Side-chain substitutions in a minibinder directed at a fungal transcriptional regulator

The target was a protein resembling general negative regulator of transcription subunit 3, from the leotiomyceta fungi, possibly represented by a single domain. Its site combined charged helical surfaces with a more hydrophobic stretch running into a loop.

Target sequence: MAARKLQQEVEKCFKKVAEGVAEFEAIYEKIEQSNNLSQKEKLEDNLKREIKKLQRMRDQIKTWAASNDIKDKGPLLEHRKLIETVRHTHNDTFIPTPAQQDGPPFGVCVLLPCPLTNTKKK

Starting 90-residue binder: PTLRELYEWVKRELEGADEDNYDLYDFLYVMYYHLKYGVEYGRFDFEDVKRKIRLFRRWMREDPVSEETKREQIEVIDRVERALERIFGQ

Co-folded model of the target and the binder:
């Protein structure tokens, strides 16, 4: 096995992970500043495409971590965790109140049917 | 089904989900928290969740995965959507 070539390939992957995280952050910021729903949905699609690129790199990192060709698994685990953090950060933008609030929810208020205002059956 | 029953089903599916089936895993993750919030606080934005289901369907359609994987993904999304329509639909 050409260990030097493998190490170069791994280091190139880590650089691309850093670039992908930076691109994720740039698109995320544009979404937060957008006032146009059509533009926002386009940016959401672009953001998802960047996440998919990062996940392919995570798959490669997972393969290397399972391999006997690389002895030091630490940097692989660190970059895998970084990608998963970005993935969970992205998913958290789609849920009501992940870690920011303990109190009553705010904002969008199409509530569960109140017994007084909605039918629970036919 | 009730909202709590759907929540428990989605929770179980998420706990057993293959994280390498990215779009299905992420869909279950997002649905889990909407359902959890609905069960715990009585707040569920049905129209917002329907928009998110539309996004996930589009993203799954664009994935370069096997047709069998796509059928699995669509089956789960359809089941969640049908359950929500029974709970909140007319």
């Amino acid at each position: 096995m050409a260990a030097r070539k493998l190490q170069q390939e791994v280091e190139k992957c880590f650089k691309k992970v850093a670039e992908g995280v930076a691109e994720f952050e740039a698109i995320y910021e544009k979404i937060e500043q957008s006032n146009n729903l059509s533009q926002k949905e386009k940016l959401e699609d672009n953001l998802k495409r960047e996440i998919k690129k990062l996940q392919r790199m995570r798959d490669q990192i997972k393969t290397w971590a399972a391999s006997n060709d690389i002895k030091d698994k630490g940097p692989l685990l660190e970059h895998r965790k970084l990608i998963e953090t970005v993935r969970h950060t992205h998913n958290d933008t789609f849920i009501p109140t992940p870690a920011q609030q303990d109190g009553p929810p705010f904002g969008v208020c199409v509530l569960l049917p109140c017994p007084l205002t909605n039918t629970k059956k036919k | 089904p009730t909202l709590r029953e759907l929540y428990e089903w989605v929770k179980r599916e998420l706990e057993g989900a293959d994280e390498d089936n990215y779009d299905l895993y992420d869909f279950l993750y997002v649905m889990y928290y909407h359902l959890k919030y609905g069960v715990e606080y009585g707040r569920f934005d049905f129209e917002d969740v329907k928009r998110k289901i539309r996004l996930f369907r589009r993203w799954m359609r664009e994935d370069p995965v096997s047709e069998e994987t796509k059928r699995e993904q669509i089956e789960v999304i359809d089941r969640v959507e049908r359950a929500l329509e029974r709970i909140f639909g007319q």

All structures and binding outcomes were computed, and none was measured experimentally.

Initially, binder Asp20, Asp23 and Asp26 faced a basic patch comprising target Lys48, Lys52, Arg58, Lys62 and Arg87. Further along, the binder's second helix lay against target Phe94, Ile95 and Pro96, while arginines on its third helix paired with target Glu41 and Asp45. Each candidate was made from, and compared with, the best design so far, termed the working design.

(1) With G16R on the binder, predicted binding rose. Neither glycine nor arginine at this first-helix position made steady contact with the target. The pose shifted, however, bringing binder Tyr29 against target Ile95 and binder Trp59 against target His90. Binder Glu19 lost its salt bridge to target Arg58 but also escaped the like charge of target Glu84. The benefit was presumably indirect, perhaps because arginine favors helices more than glycine does. G16R was carried forward.

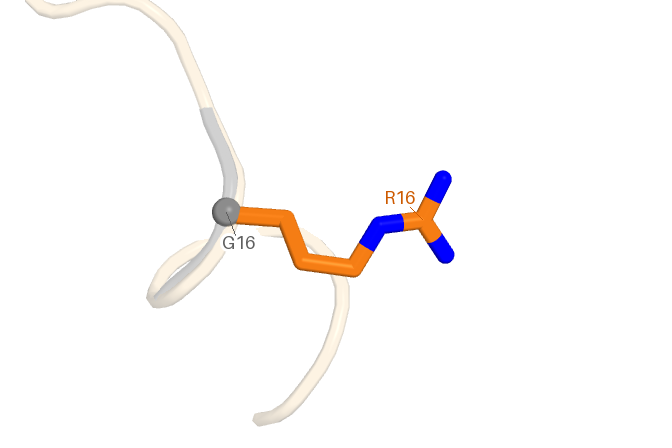
G16R, with the old binder laid onto the new pose and no target residue near enough to draw; close-ups show old side chains in gray, new ones in orange and target residues in blue. These views use one predicted model apiece and draw its polar contacts as dashes; only those that persist from model to model count as bonds in the text.

(2) When Y33S+Y37L was assessed against the working design, its predicted binding was worse. Both substitutions removed aromatic rings from the second helix. Binder Ser33 still touched target Ile95, and binder Leu37 kept target Pro96 while reaching Gln100 and Gln101. Binder Tyr29, though, lost its hydrogen bond to target Asp92. The wider reach evidently did not compensate, and the pair was discarded.

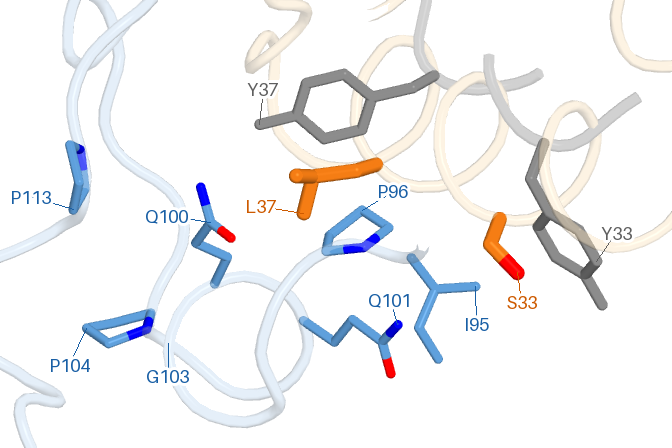
Y33S+Y37L beside target Ile95, Pro96, Gln100 and Gln101.

(3) Against the target, H34N+I77L was predicted to outperform the working design. Binder Asn34, like the histidine before it, hydrogen-bonded to the backbone of target Phe94 and rested on Pro96. Position 77, in the binder's fourth helix, made no steady target contact. Binder Asp26 newly packed against target Arg87, but such small differences did not reveal which substitution helped. Both were retained.

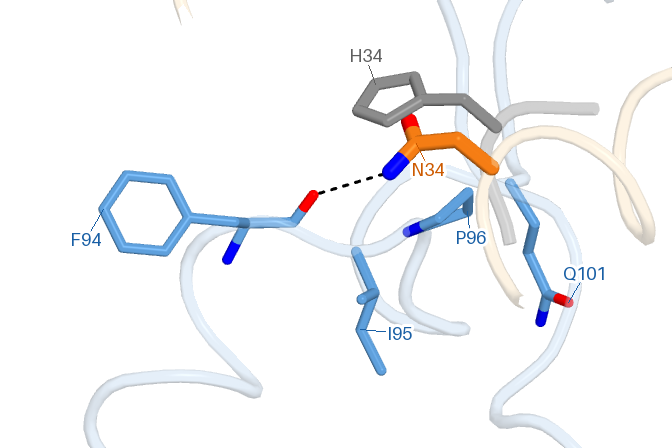
H34N beside target Phe94, Ile95 and Pro96.

(4) Here D78N left predicted binding steady. This fourth-helix position had no lasting target contact with or without its charge, although binder Tyr29 slipped off target Ile95. The charge appeared unimportant to the interface, and Asp78 was kept.

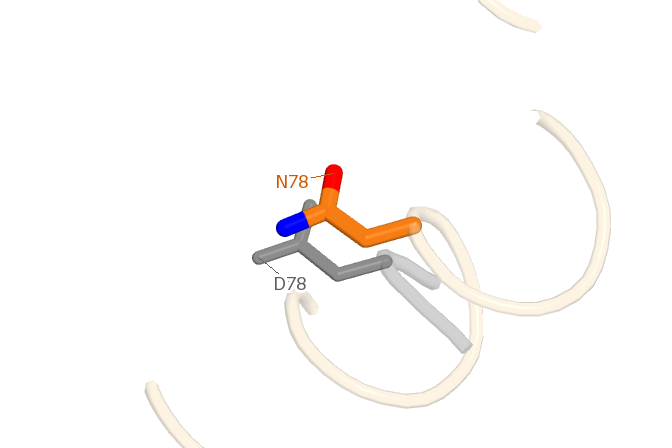
D78N, with no target residue close enough to be drawn.

(5) According to the model, Y22K+Y29L likely diminished binding greatly. Binder Tyr22 had packed on target Gln55, Asp59 and Arg87 and hydrogen-bonded to Arg58 and Asp59. Lysine formed a salt bridge with target Asp59 but placed positive charge beside Arg58. Binder Leu29 only grazed target Asn91, giving up the tyrosine's packing on Ile95 and hydrogen bond to Asp92. Either loss could have mattered, since tyrosine supplies both a broad ring and a polar tip. Both tyrosines stayed.

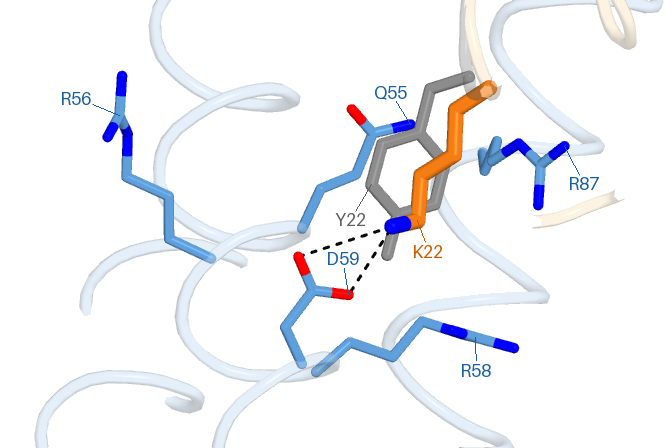
Y22K among target Gln55, Arg58, Asp59 and Arg87.

(6) For the modelled complex, Y37W+W59D was a strongly affinity-reducing change. No reliable pose emerged, so new contacts could not be read. Binder Tyr37 had rested on target Pro96 and Cys109. Binder Trp59, in the third helix, had packed against target Glu44, Lys48, His90 and Phe94 and hydrogen-bonded to Asp45. A small acid would plausibly leave that space unfilled and repel the target's carboxylates. The candidate was rejected.

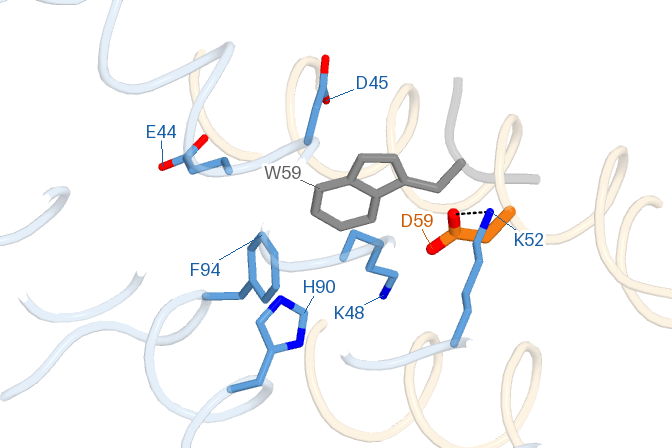
W59D with target Glu44, Asp45, Lys48, His90 and Phe94.

(7) With Y33S alone, predicted binding fell. Serine still touched target Ile95, while binder Asp26 stopped packing on target Arg87. Serine probably covered much less of the hydrophobic isoleucine than a ring did, which may also account for the second candidate's decline. Tyr33 remained.

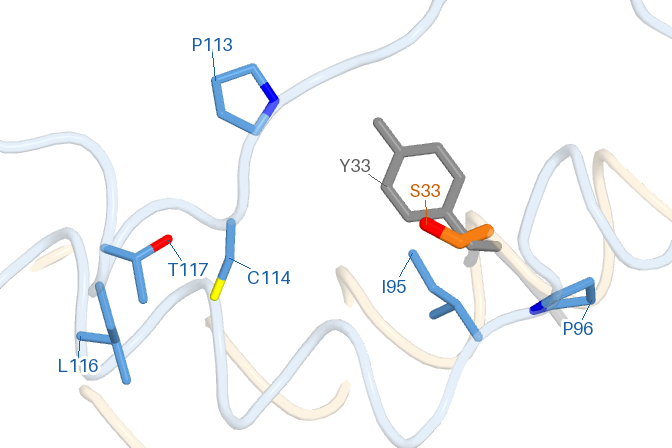
Y33S near target Ile95 and Pro96.

(8) N34Y+L55K was judged far worse than the working design in predicted binding. Binder Tyr34 preserved the hydrogen bond to the target Phe94 backbone and added packing on Ile95. In the third helix, Lys55 exchanged the leucine's packing on target Glu41 for a salt bridge to Glu44. The pose shifted, separating binder Trp59 from target Glu44 and binder Arg54 from target Glu41. Added bulk or added charge may have disturbed the fit, and neither was adopted.

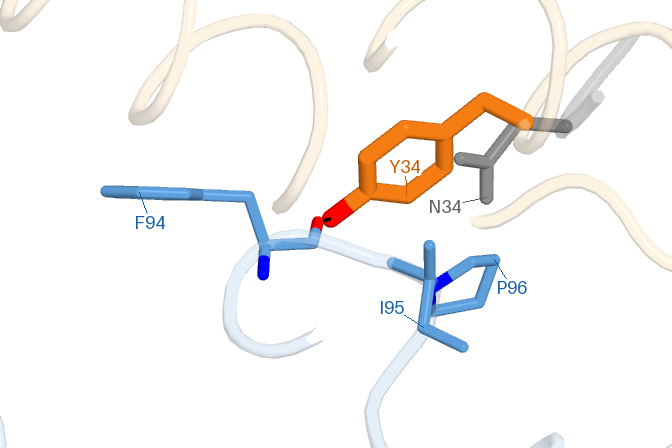
N34Y beside target Phe94, Ile95 and Pro96.

(9) Y33D+W59Y performed far worse than the working design in the prediction. The model could not place this binder with confidence. Aspartate replaced the ring that had covered target Ile95, and tyrosine offered a smaller ring where tryptophan had spanned target Glu44, Lys48, His90 and Phe94. Both plausibly weakened packing, and the pair was dropped.

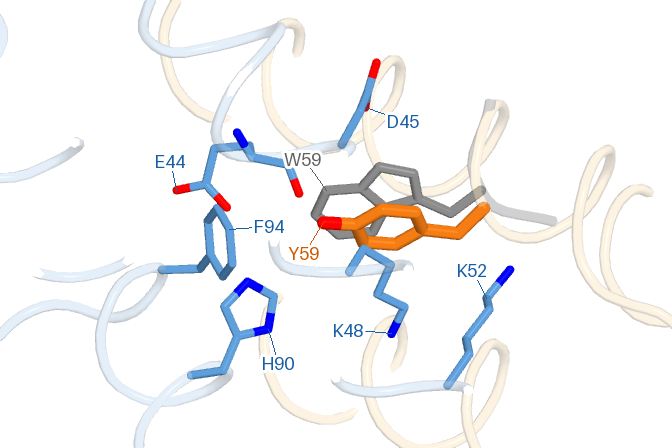
W59Y, with the variant laid onto the earlier design's pose, near target Asp45, Lys48, His90 and Phe94.

(10) Here L55M+K70Y raised predicted binding. Binder Leu55 had packed on target Glu41, whereas methionine lay against Glu44 and Phe94. Position 70, in the binder's fourth helix, made no steady target contact before or after. Binder Glu62 gained packing on target Arg49 and a backbone hydrogen bond to Lys52, while binder Arg54 and Asp63 lost salt bridges to target Glu41 and Lys52, respectively. A flexible, nonpolar methionine may suit the surface of target Phe94, although its effect was not isolated. Both substitutions entered the working design.

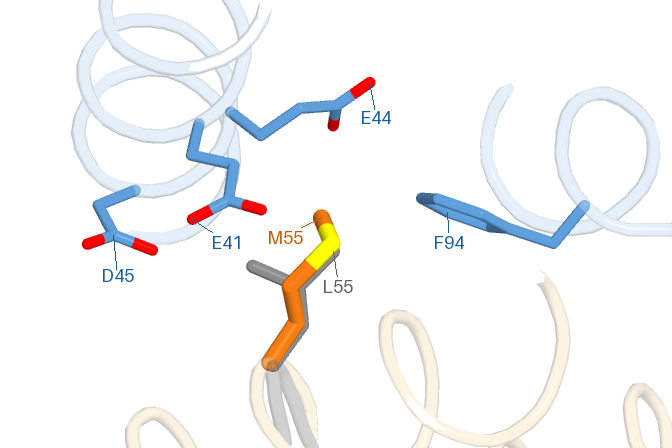
L55M among target Glu41, Glu44, Asp45 and Phe94.

(11) By the model's estimate, W59Y alone likely weakened binding severely. Tyrosine kept the hydrogen bonds to target Asp45 and Lys52 and still packed on Lys48, but it no longer lay against Glu44, His90 or Phe94. Because those hydrogen bonds survived, the broad packing of the tryptophan ring seemed to be the decisive feature. Trp59 was kept.

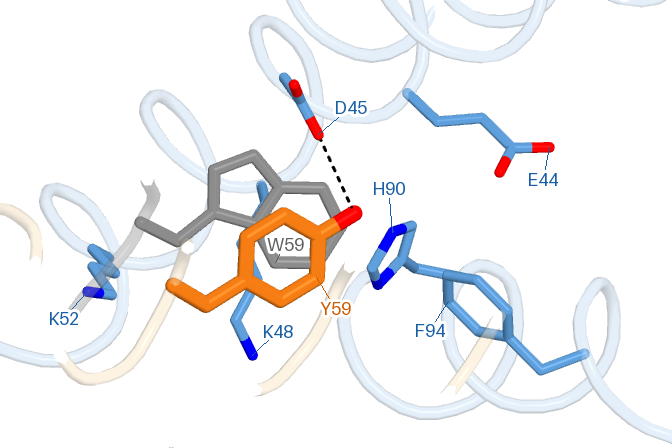
W59Y with target Glu44, Asp45, Lys48, Lys52, His90 and Phe94.

(12) R58N+W59R was predicted to reduce affinity sharply. Binder Asn58 lost the arginine's salt bridge to target Asp45. Binder Arg59 hydrogen-bonded to target His90 and Asn91 but reproduced none of the tryptophan's packing. The pose moved, and binder Asp23 parted from target Lys48. Polar contacts again appeared a poor substitute for the large ring, and the candidate was set aside.

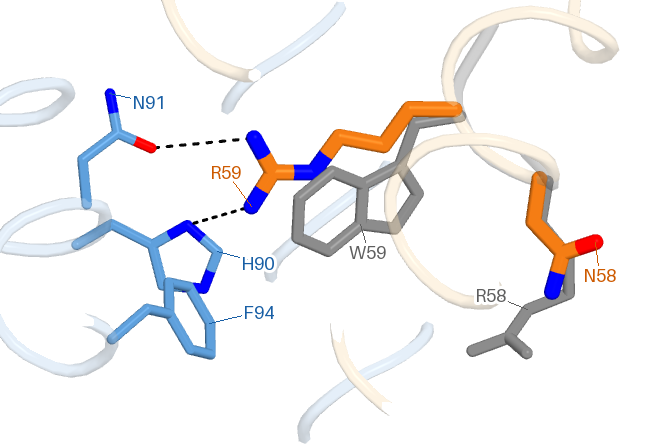
R58N+W59R, with the old binder laid onto the new pose, near target His90, Asn91 and Phe94.

(13) With N34H+R58N on the binder, predicted binding went down. The restored histidine met target Phe94 and Pro96 much as asparagine had, while binder Asn58 again failed to hold target Asp45. The pose shifted. The missing salt bridge was a plausible cause, but the reversion at position 34 could also have contributed. Neither substitution was kept.

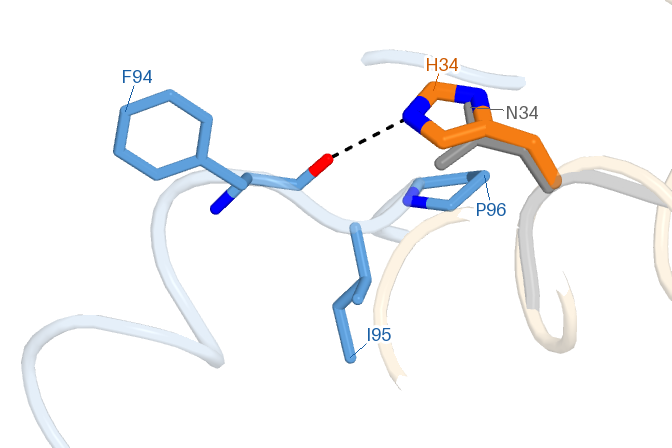
N34H, with the old binder laid onto the new pose, beside target Phe94, Ile95 and Pro96.

(14) Compared with the working design, Y37I+W59Y was judged a far weaker binder by the model. Binder Ile37 only brushed target Ile95 and Pro96, and binder Tyr59 again missed target His90 and Phe94. In the shifted pose, binder Phe56 reached target Phe94, but binder Glu62 lost its hold on target Arg49 and Lys52. W59Y had caused a large decline by itself, so the cost of isoleucine remained uncertain. The pair was rejected.

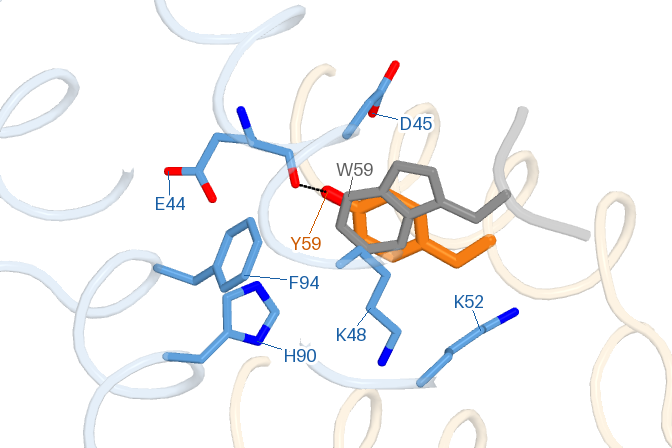
W59Y near target Glu44, Asp45, Lys48, His90 and Phe94.

(15) Against the target, Y25Q+D26T was predicted to perform far below the working design. Binder position 25 made only glancing contact with target Arg87 in either form. Binder Asp26 had bridged target Lys48 and Arg87, and threonine lost both salt bridges while keeping the hydrogen bond to Asn91. The pose also shifted. Removing a negative charge from between basic residues was the likelier cause, and the working design was unchanged.

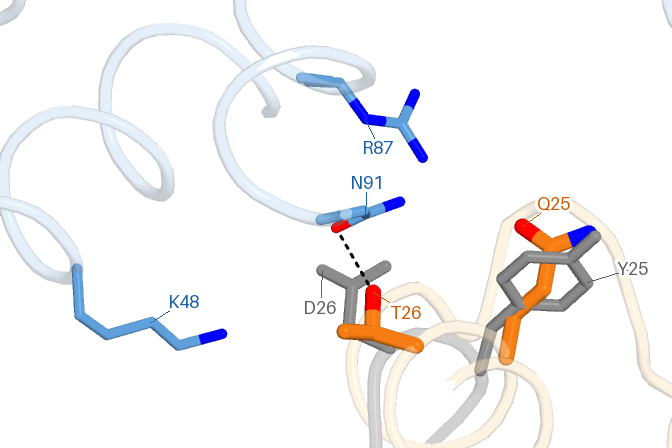
Y25Q+D26T with target Lys48, Arg87 and Asn91.

(16) Here Y37W+K52V kept predicted binding about level. Binder Trp37 packed on target Pro96 as tyrosine had. In the third helix, Val52 retained the lysine's packing on target Phe94 but not its hydrogen bond to that residue's backbone. That bond thus seemed dispensable here, and the tolerance of Trp37 pointed to W59D as the main liability in the sixth candidate. The pair was not adopted.

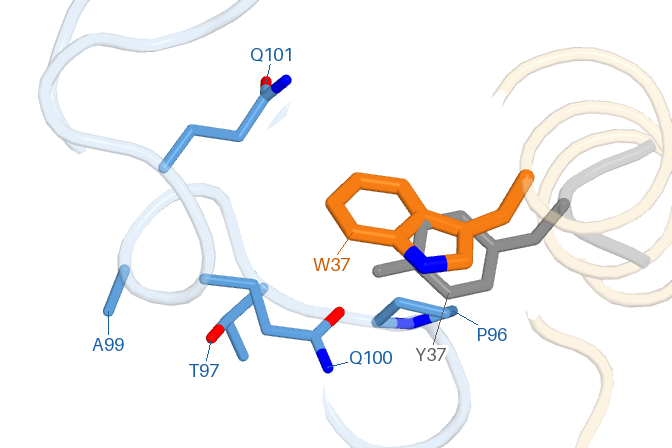
Y37W beside target Pro96, Thr97, Ala99, Gln100 and Gln101.

(17) The model indicated that Y33H+Y41E likely had little effect on binding. Binder His33 still packed on target Ile95 despite a shift in pose, and binder Glu41 gave up only the tyrosine's marginal contact with target Gln101. A smaller ring apparently sufficed at position 33, where serine had not. The working design stood.

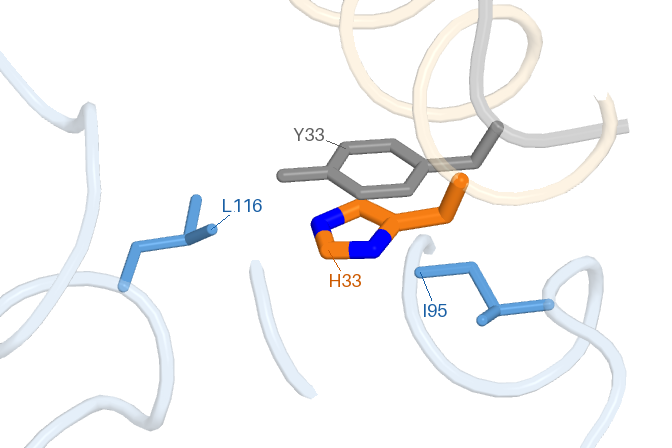
Y33H near target Ile95 and Leu116.

(18) In the modelled complex, D26A+R58H was a strongly affinity-reducing change. Binder Ala26 lost the salt bridges to target Lys48 and Arg87 and scarcely reached Asn91. Binder His58 made only faint contact with target Asp45. As the pose shifted, binder Tyr22 lost its hydrogen bonds to target Arg58 and Asp59. Disrupting charge pairing on both helices probably explained the decline, and the candidate was discarded.

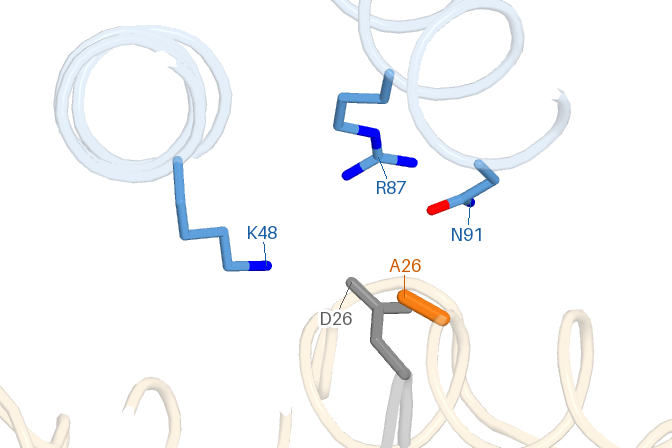
D26A with target Lys48, Arg87 and Asn91.

The best design overall was the tenth candidate, carrying G16R+H34N+L55M+K70Y+I77L. Its interface was modelled with confidence, and its predicted binding was far better than that of the starting design.

Final binder sequence: PTLRELYEWVKRELERADEDNYDLYDFLYVMYYNLKYGVEYGRFDFEDVKRKIRMFRRWMREDPVSEETYREQIEVLDRVERALERIFGQ

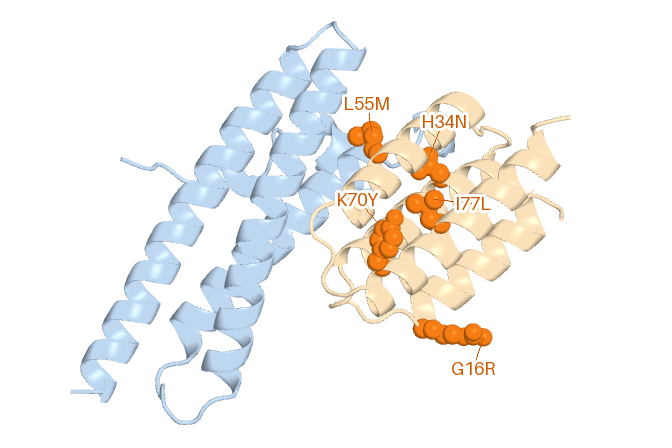
The final complex, with the target in pale blue, the binder in pale orange and the side chains that differ from the start as orange spheres.

For this target, the predictions most clearly favored tryptophan at binder position 59, packed against target Lys48, His90 and Phe94; even tyrosine was a poor replacement. They also favored a ring at binder position 33 over target Ile95. Evidence from paired substitutions supported binder Asp26 between target Lys48 and Arg87, binder Arg58 opposite target Asp45, and tyrosines at binder positions 22 and 29 for combined packing and hydrogen bonding. Binder Asn34 and Met55 around target Phe94 accompanied predicted gains, as did Arg16, Tyr70 and Leu77 away from the interface, though only G16R was tested alone. Binder position 37 accepted tyrosine or tryptophan over target Pro96, and positions 41, 52 and 78 appeared tolerant. The predictions argued against shrinking the central aromatic side chains, neutralizing the charges at binder positions 26 and 58, or trading packing for a new salt bridge.